Side-chain swaps in an antibody Fv against a MerR family regulator

The starting design was an antibody Fv modelled against a largely helical patch of a MerR family transcriptional regulator from Alphaproteobacteria. Every structure and every effect on binding described here was computed, and none was measured.

The target sequence: MKEQEFLHLIRLDRATLTVWIEEAWLSPSEREGERVFEEVDLARARLILDLKQELGVNDQGVGVILHLVDQVHGLRSAMRDLLGSMHEKSGAERDQ

The starting design: VH: QITLKESGPTLVKPTQTLTLTCTFSGFSLNTIGTGISWIRQPPGKALEWLASINFLSIKIYNPSLKSRLTVTKDTSKNQVVLTMTNMDPVDTATYYCARVDKTRMDYWGQGTLVTVSS VL: DIQMTQSPSSLSTSVGDRVTITCRASQDVDKYLAWYQQKPGKAPKLLIYDATSLQSGVASRFSGSGSGTDFTFTISSLQPEDVATYFCQQSDPLGVTFGQGTKLEIK

Predicted complex (target, then binder):
């Protein structure tokens, strides 16, 4: 979806979205010079909003939490690859 | 079939808190792009938007009324609740809830008239 | 806060006539403008969304045009059942504003 639709769906102003992208809290893809937002971007934006609104996490804390979430995902992906290599399987291990 | 219905008191005394429930069927607030808006209309006057809540639980309020309004949802019950504090006779209006599909309010409840009087 | 100004506030015209109602936003609202019909004692009915898109089940004599700040709603040939009040509505990510309405009568 395009940026304007994303802003309407998540009820966010453009200035705030720009800050989140600059902080790498969101990383939308780009097509033909335009930002493209997917369901993964909605899920991540919901996490940011839950942290700020429901839990009262400040911006520094949000950044730390998102970084840790990304590190956990990266670690799980590396462990899956290691375990797959030890089993000598070239399978459809697509759940990463 | 999509339906919405407003329920709550039809008569409220000045200074009391109004609580209205929008009960809906035929759609889920878990669907991407879906929301519920509350709108009121004083007799013979223009529509005034009050508040909205969406599928992400993001809430937005009319700035002139924000201090008096709270909107919440219970997705498992297909309900959205509006609370408005410190009611005054000027708040006498028909209150509607409406489904928001992305940017449009495509289905409306029949409305409920709330009278604020001593 | 985005102000919506409709013109005219009331209109009286004949069956078969072309009706034009305008709506001006105080700020750029892109395409995010809707038109509603409301009959006495009834909830509003959505006619046009995203400035130009006809809502499902709405007669083709209704149309909308414009973008940004200046919008037009048209009934190509007025029918007796079109007697109602018509409202424009902007949708901004942070709020919703309705126009004050245009009361349409026959004769």
């Amino acid at each position: 979806m395009k940026e304007q639709e994303f802003l309407h769906l998540i009820r966010l102003d453009r200035a705030t979205l720009t800050v989140w992208i600059e902080e790498a809290w969101l990383s939308p893809s780009e097509r033909e010079g335009e930002r493209v937002f997917e369901e993964v971007d909605l899920a991540r934006a919901r996490l940011i909003l839950d942290l700020k609104q429901e839990l009262g996490v400040n911006d520094q804390g949000v950044g730390v939490i998102l970084h840790l979430v990304d590190q956990v995902h990266g670690l799980r992906s590396a462990m899956r690859d290691l375990l797959g290599s030890m089993h000598e399987k070239s399978g459809a291990e697509r759940d990463q | 079939q999509i339906t919405l219905k407003e329920s709550g008191p039809t008569l409220v005394k000045p200074t009391q808190t109004l609580t209205l429930t929008c009960t809906f069927s035929g759609f889920s607030l878990n669907t991407i792009g879906t929301g519920i808006s509350w709108i009121r209309q004083p007799p013979g006057k223009a529509l005034e938007w009050l508040a909205s809540i969406n599928f992400l639980s993001i809430k937005i309020y009319n700035p002139s009324l924000k201090s008096r309004l709270t909107v919440t949802k219970d997705t498992s019950k297909n309900q959205v609740v509006l609370t408005m504090t410190n009611m005054d006779p000027v708040d006498t209006a028909t209150y509607y809830c409406a489904r928001v599909d992305k940017t449009r309010m495509d289905y409306w409840g029949q409305g409920t008239l709330v009278t604020v009087s001593s | 806060d985005i102000q919506m100004t409709q013109s005219p506030s009331s209109l009286s015209t004949s069956v078969g006539d072309r009706v034009t109602i305008t709506c001006r936003a105080s700020q750029d609202v892109d395409k995010y403008l809707a038109w509603y019909q409301q009959k006495p004692g009834k909830a509003p009915k959505l006619l046009i969304y995203d400035a130009t898109s006809l809502q499902s089940g709405v007669a083709s004599r209704f149309s909308g045009s414009g973008s940004g700040t200046d919008f037009t709603f048209t009934i190509s040939s007025l029918q007796p059942e079109d007697v109602a009040t018509y409202f424009c509505q902007q949708s901004d990510p942070l709020g919703v504003t309705f126009g004050q309405g245009t009361k349409l009568e026959i004769k």

Numbering runs sequentially along each chain, and residues without a chain label are the target's. Heavy-chain CDR-H2 laid hydrophobic side chains across Leu9, Ile10 and Arg11, reaching Arg46 and Leu49. The light chain gathered around Gln4, Leu7 and His8. Each variant was compared with the parent sequence, meaning the best design up to that point.

The first variant combined heavy-chain I32K and I60V, replacing isoleucines that rested on Glu39 and Arg11, respectively. It came out far behind in the prediction. No reliable pose emerged, so neither swap could be singled out.

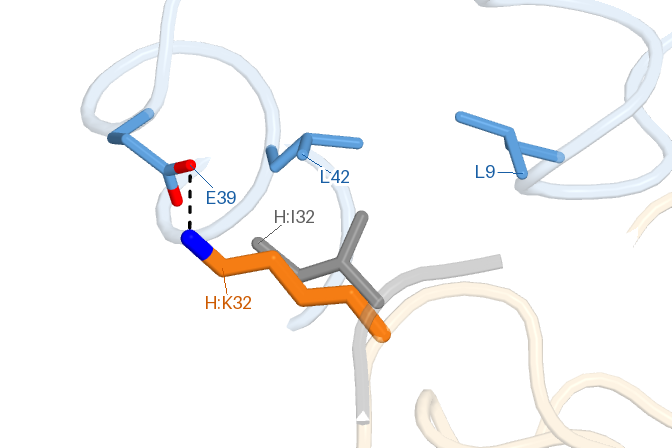
Heavy-chain I32K near Leu9, Glu39 and Leu42, with the old side chain gray, the new one orange and target residues blue. Only one of the repeated predictions is pictured each time, with dashes for its possible hydrogen bonds; a bond that most other predictions lack is treated as absent in the text.

Heavy-chain I32K, beside Glu39, was then paired with light-chain S91N, where the serine's backbone had hydrogen-bonded to His8. This variant was expected to be a weaker binder. Its placement was uncertain, and the contacts offered no explanation.

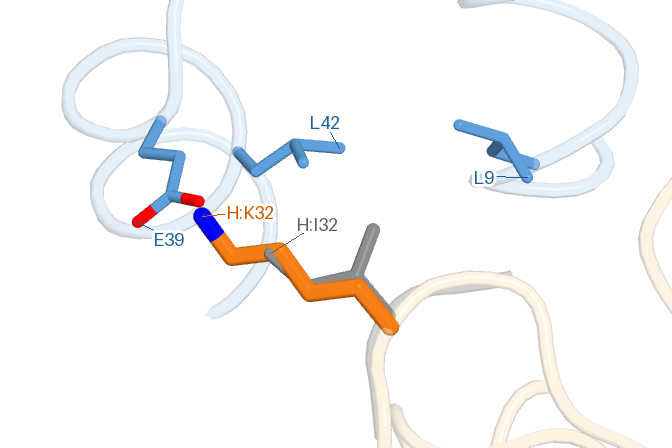
Heavy-chain I32K, overlaid on the parent pose near Leu9, Glu39 and Leu42.

Light-chain D30S and D92N removed two aspartates, one grazing Gln4 and the other His8 and Arg11. The prediction put this pair far behind, without a dependable pose. Perhaps negative charge near Arg11 mattered despite so little contact.

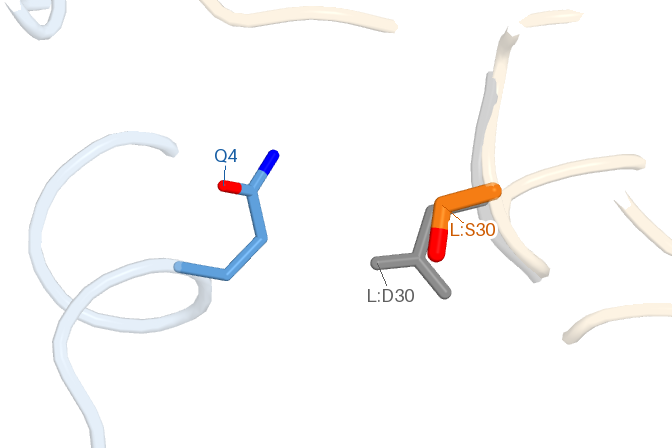
Light-chain D30S, overlaid on the parent pose beside Gln4.

Light-chain Y32T and D92T changed the tyrosine lying against Gln4 and His8 and the aspartate skimming His8 and Arg11. Much weaker binding was predicted. The new contacts were unresolved, though threonine plausibly could not cover the surface that a ring had.

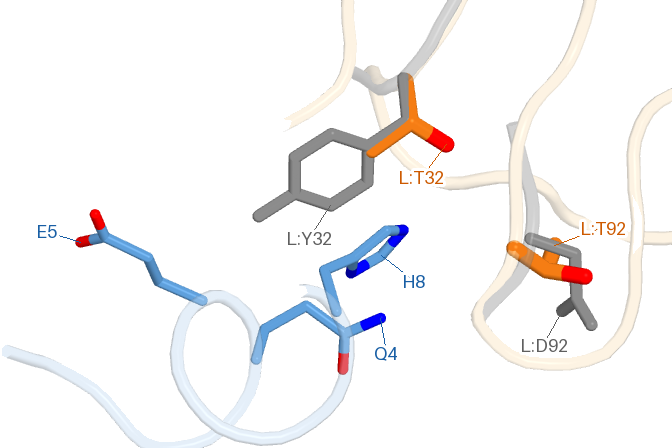
Light-chain Y32T and D92T, overlaid on the parent pose near Gln4, Glu5 and His8.

Heavy-chain F55W and I58L altered the phenylalanine on Leu9 and the isoleucine nestled among Ile10, Arg11 and Leu49. The variant fell far behind in the prediction and could not be placed reliably. Both swaps kept hydrophobic character, which suggested that shape mattered too.

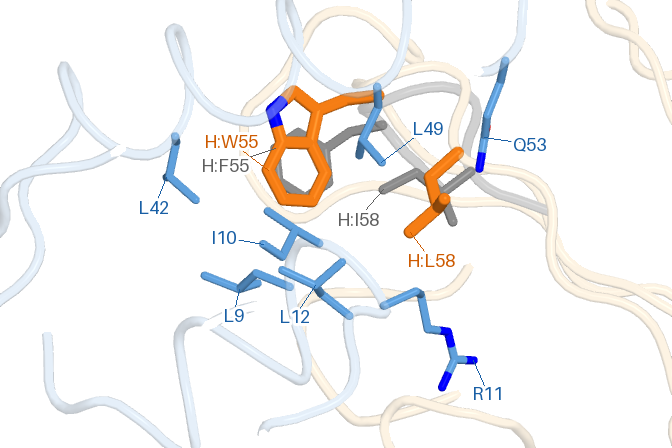
Heavy-chain F55W and I58L, with Leu9, Ile10, Arg11 and Leu49.

Next came heavy-chain G33R and K102S, at a glycine brushing Leu9 and a lysine salt-bridged to Glu5. A much weaker binder was expected, and no clear pose was found. Crowding by arginine and loss of the charge pair were both possible causes.

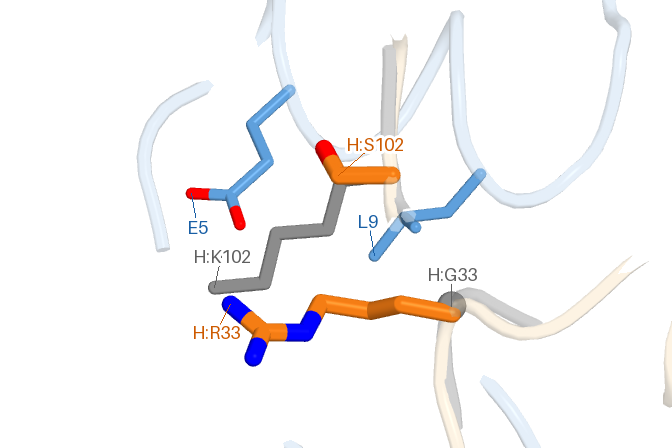
Heavy-chain G33R and K102S, overlaid on the parent pose near Glu5 and Leu9.

Heavy-chain L56Q and I58W replaced the leucine against Ile10 and Arg46 and the isoleucine against Ile10, Arg11 and Leu49. Together they came out far behind in the prediction. The geometry was uncertain, but a polar amide or a bulky indole may have fitted this hydrophobic patch poorly.

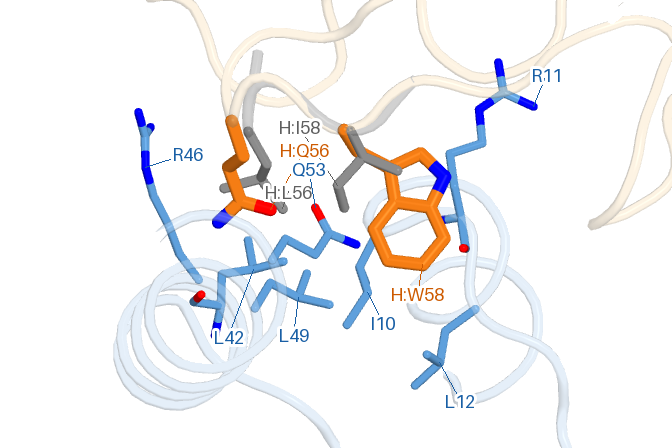
Heavy-chain L56Q and I58W, overlaid on the parent pose near Ile10, Arg11, Arg46 and Leu49.

Another variant joined heavy-chain N54Q and I60W with light-chain Y32H. The asparagine had hydrogen-bonded to the Leu9 backbone, the isoleucine had leaned on Arg11, and the tyrosine had covered Gln4 and His8. Predicted binding dropped sharply, leaving no trustworthy pose. Among several possibilities, glutamine's extra length could have spoiled the hydrogen bond.

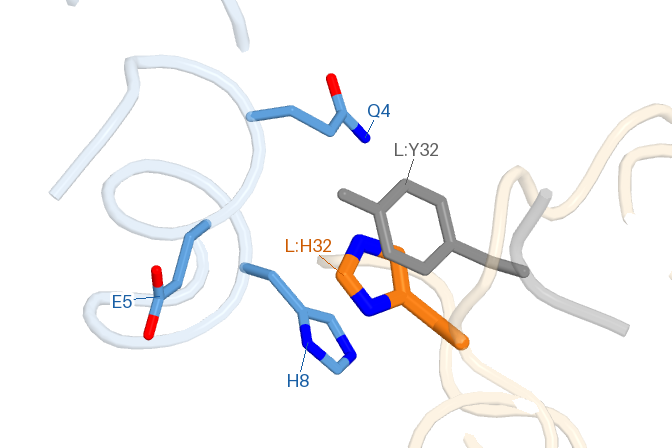
Light-chain Y32H, with Gln4, Glu5 and His8.

Heavy-chain I58V and light-chain Y32V shortened the isoleucine on Ile10, Arg11 and Leu49 and the tyrosine on Gln4 and His8. This variant came out behind in the prediction. Its pose was unsettled, although smaller side chains would presumably bury less surface.

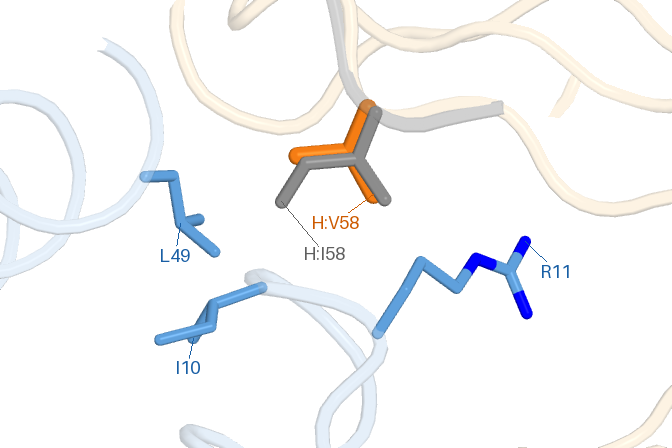
Heavy-chain I58V, overlaid on the parent pose near Ile10, Arg11 and Leu49.

Heavy-chain I32Y and L56V came with light-chain P93A. The isoleucine had touched Glu39, the leucine Ile10 and Arg46, and the proline Leu7 and His8. The result was expected to be a far weaker binder. With three packing residues changed and no credible pose, the cause stayed open.

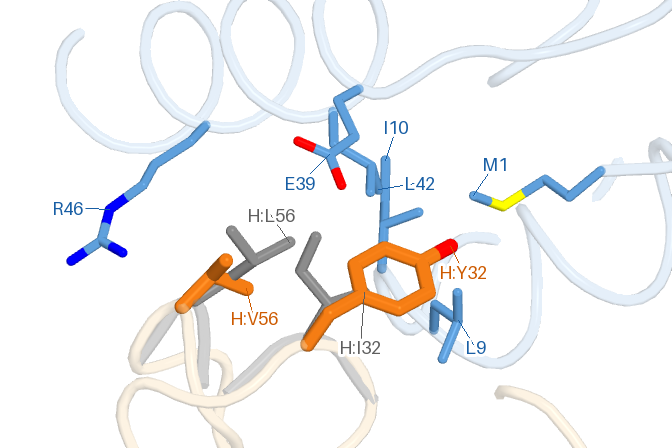
Heavy-chain I32Y and L56V, overlaid on the parent pose near Ile10, Glu39 and Arg46.

Light-chain D92Q and P93D changed the aspartate at the edge of His8 and Arg11 and the proline against Leu7 and His8. The prediction placed this variant behind the parent sequence. Its contacts could not be assigned, but losing proline may have loosened the loop.

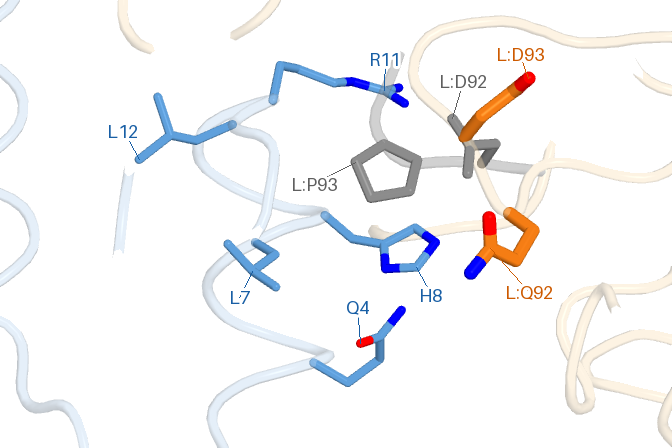
Light-chain D92Q and P93D, overlaid on the parent pose near Leu7, His8 and Arg11.

Heavy-chain I32K, G35E and I36V all fell in CDR-H1. The first position had rested on Glu39, while the other two had no steady target contact. This variant came out far ahead in the prediction and became the parent sequence.

Heavy-chain Lys32 now formed a salt bridge with Glu39, and heavy-chain Glu35 formed one with Arg11, while heavy-chain Val36 still made no consistent contact. Elsewhere, heavy-chain Leu56 reached Leu42, light-chain Leu94 met Asp13, and the backbone of light-chain Asp92 hydrogen-bonded to Arg11. The bridge from heavy-chain Lys102 to Glu5 disappeared. Matching the target's charges probably drove the gain. Heavy-chain I32K had also appeared in two losing variants, which hinted at a role for the new acid, but no swap was tested alone.

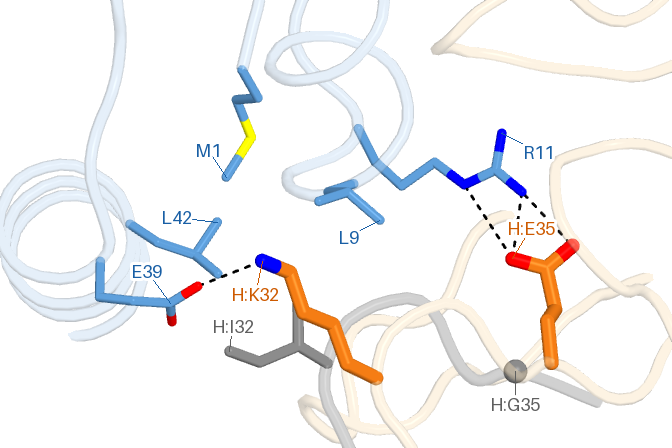
Heavy-chain I32K and G35E, with Leu9, Arg11, Glu39 and Leu42.

Heavy-chain E35D and K102N then shortened the acid paired with Arg11 and replaced the lysine that no longer had a steady partner. The variant was expected to be a stronger binder, and both swaps were carried forward. Heavy-chain Asp35 kept the salt bridge, heavy-chain Asn102 grazed Leu9, and light-chain Asp92 lost its backbone bond to Arg11. A shorter acid may have held the bridge with less flexibility, or shedding an unpaired positive charge may have helped.

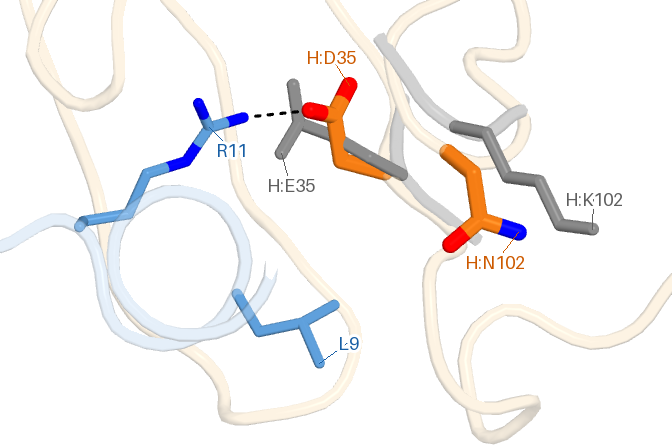
Heavy-chain E35D and K102N, with Leu9 and Arg11.

Heavy-chain S52Q and F55Q replaced a serine just reaching Arg11 and the phenylalanine on Leu9. The pair landed far behind in the prediction. Each glutamine only brushed the same partner, while heavy-chain Leu56 picked up contact with Leu9. Lost aromatic packing was a likely reason, though the serine swap could have contributed.

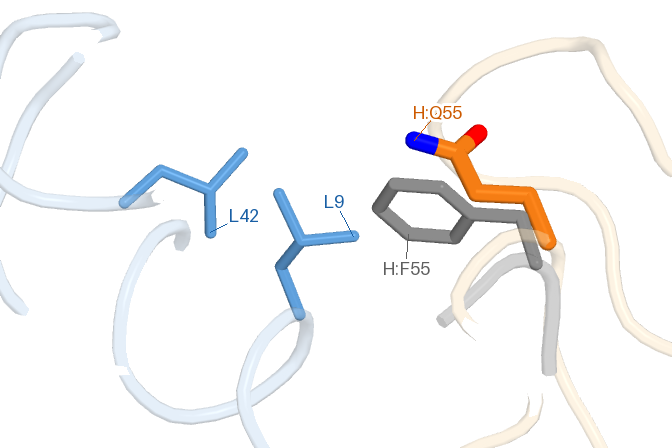
Heavy-chain F55Q, with Leu9 and Leu42.

Heavy-chain G33P and I60W were combined with light-chain L94I. The glycine had skimmed Leu9, the isoleucine had pressed on Arg11, and the leucine had lain along Arg11, Leu12 and Asp13. Binding was predicted to be much weaker, with no secure pose. Heavy-chain I60W had now featured in two large losses, so crowding near Arg11 was plausible but unproven.

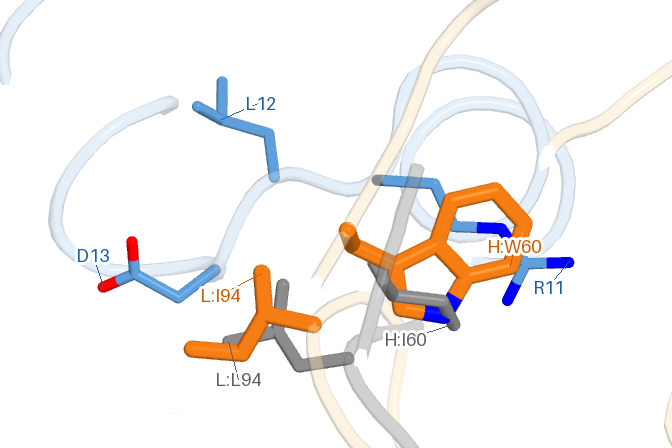
Heavy-chain I60W and light-chain L94I, with Arg11, Leu12 and Asp13.

Heavy-chain D35Y and light-chain L94H exchanged the acid bridging to Arg11 and the leucine spanning Arg11 to Asp13. This variant came out far behind in the prediction and lacked a convincing pose. Tyrosine could not supply the negative charge, which may have explained part of the loss.

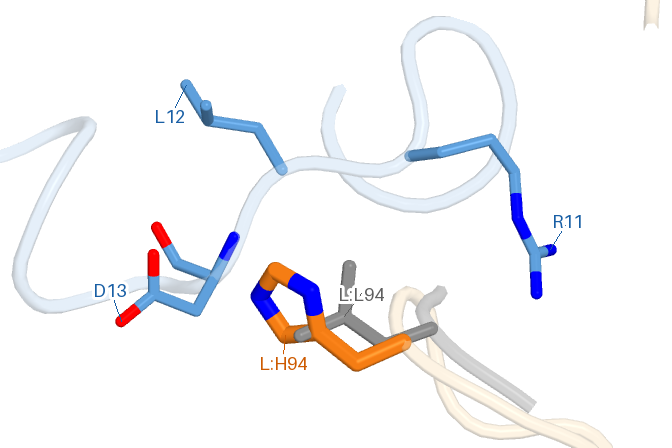
Light-chain L94H, with Arg11, Leu12 and Asp13.

Heavy-chain K32I and L56F reverted the lysine paired with Glu39 and enlarged the leucine whose backbone now hydrogen-bonded to Arg46. A far weaker binder was expected. No firm pose emerged, but isoleucine could not form the salt bridge, and the ring may have been too bulky.

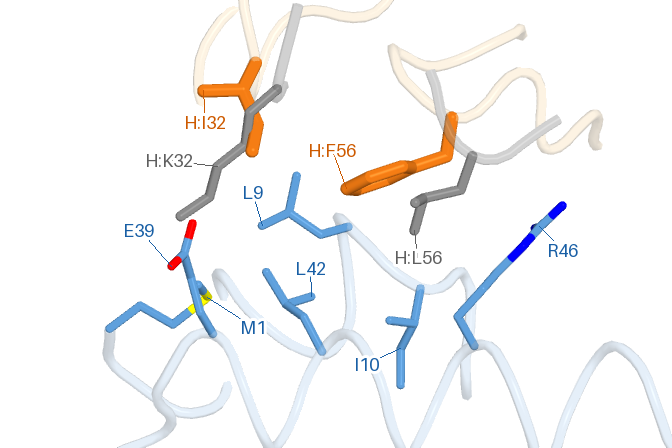
Heavy-chain K32I and L56F, with Ile10, Glu39, Leu42 and Arg46.

Heavy-chain L56I and light-chain P93N changed that same leucine at Arg46 and the proline that rested on Leu7 and His8 while bonding through its backbone to Arg11. The variant came out behind in the prediction. The isoleucine sat against Leu42, and the asparagine touched Leu7, His8 and Arg11 and hydrogen-bonded to the Leu12 backbone. Light-chain Tyr32 lost its packing with His8. The new contacts apparently did not repay that loss and the two vanished backbone bonds.

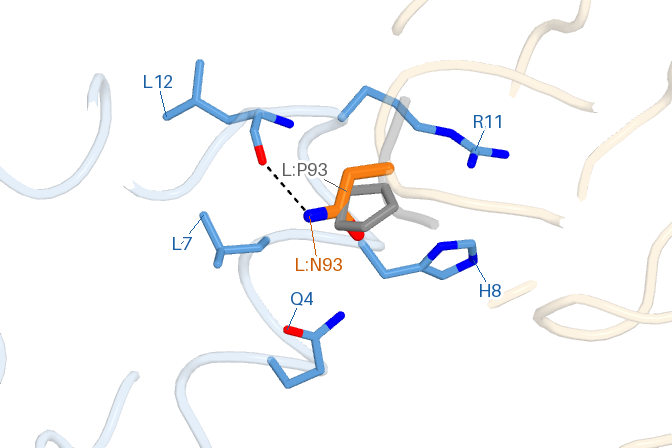
Light-chain P93N, with Leu7, His8, Arg11 and Leu12.

The best design overall carried heavy-chain I32K, G35D, I36V and K102N, with the light chain unchanged. It came out far ahead of the start in the prediction, and its interface was modelled with moderate confidence.

The final sequence: VH: QITLKESGPTLVKPTQTLTLTCTFSGFSLNTKGTDVSWIRQPPGKALEWLASINFLSIKIYNPSLKSRLTVTKDTSKNQVVLTMTNMDPVDTATYYCARVDNTRMDYWGQGTLVTVSS VL: DIQMTQSPSSLSTSVGDRVTITCRASQDVDKYLAWYQQKPGKAPKLLIYDATSLQSGVASRFSGSGSGTDFTFTISSLQPEDVATYFCQQSDPLGVTFGQGTKLEIK

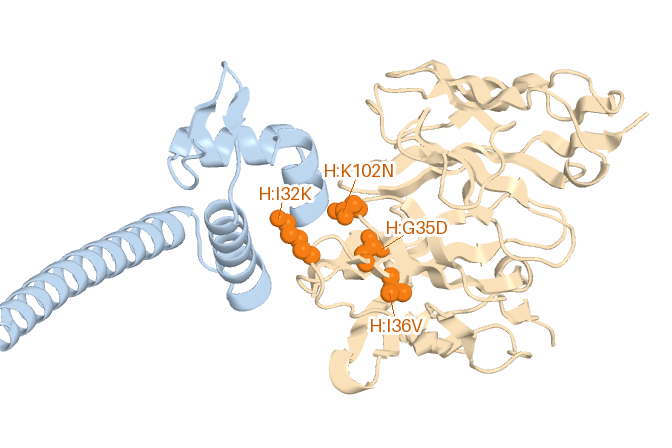
The whole final complex, with the target pale blue, the binder pale orange and side chains that differ from the start as orange spheres.

So what did this target want? The predictions favored complementary charges around a closely fitted hydrophobic core: heavy-chain Lys32 facing Glu39, and an acid at heavy-chain position 35, aspartate in the best design, facing Arg11. The core used the ring of heavy-chain Phe55 on Leu9 and the branched heavy-chain Ile58 and Ile60 along Ile10 and Arg11. Heavy-chain Asn54 bonded to the Leu9 backbone, and heavy-chain Leu56 offered its own backbone to Arg46. Heavy-chain Thr103 and light-chain Tyr32 and Pro93 surrounded His8, while light-chain Leu94 covered Arg11 through Asp13.

The predictions disfavored variants that removed either of those charges, put tryptophan or glutamine into the core, or replaced light-chain Tyr32, Asp92, Pro93 or Leu94. Because every swap came with others, these warnings apply most firmly to the combinations tried.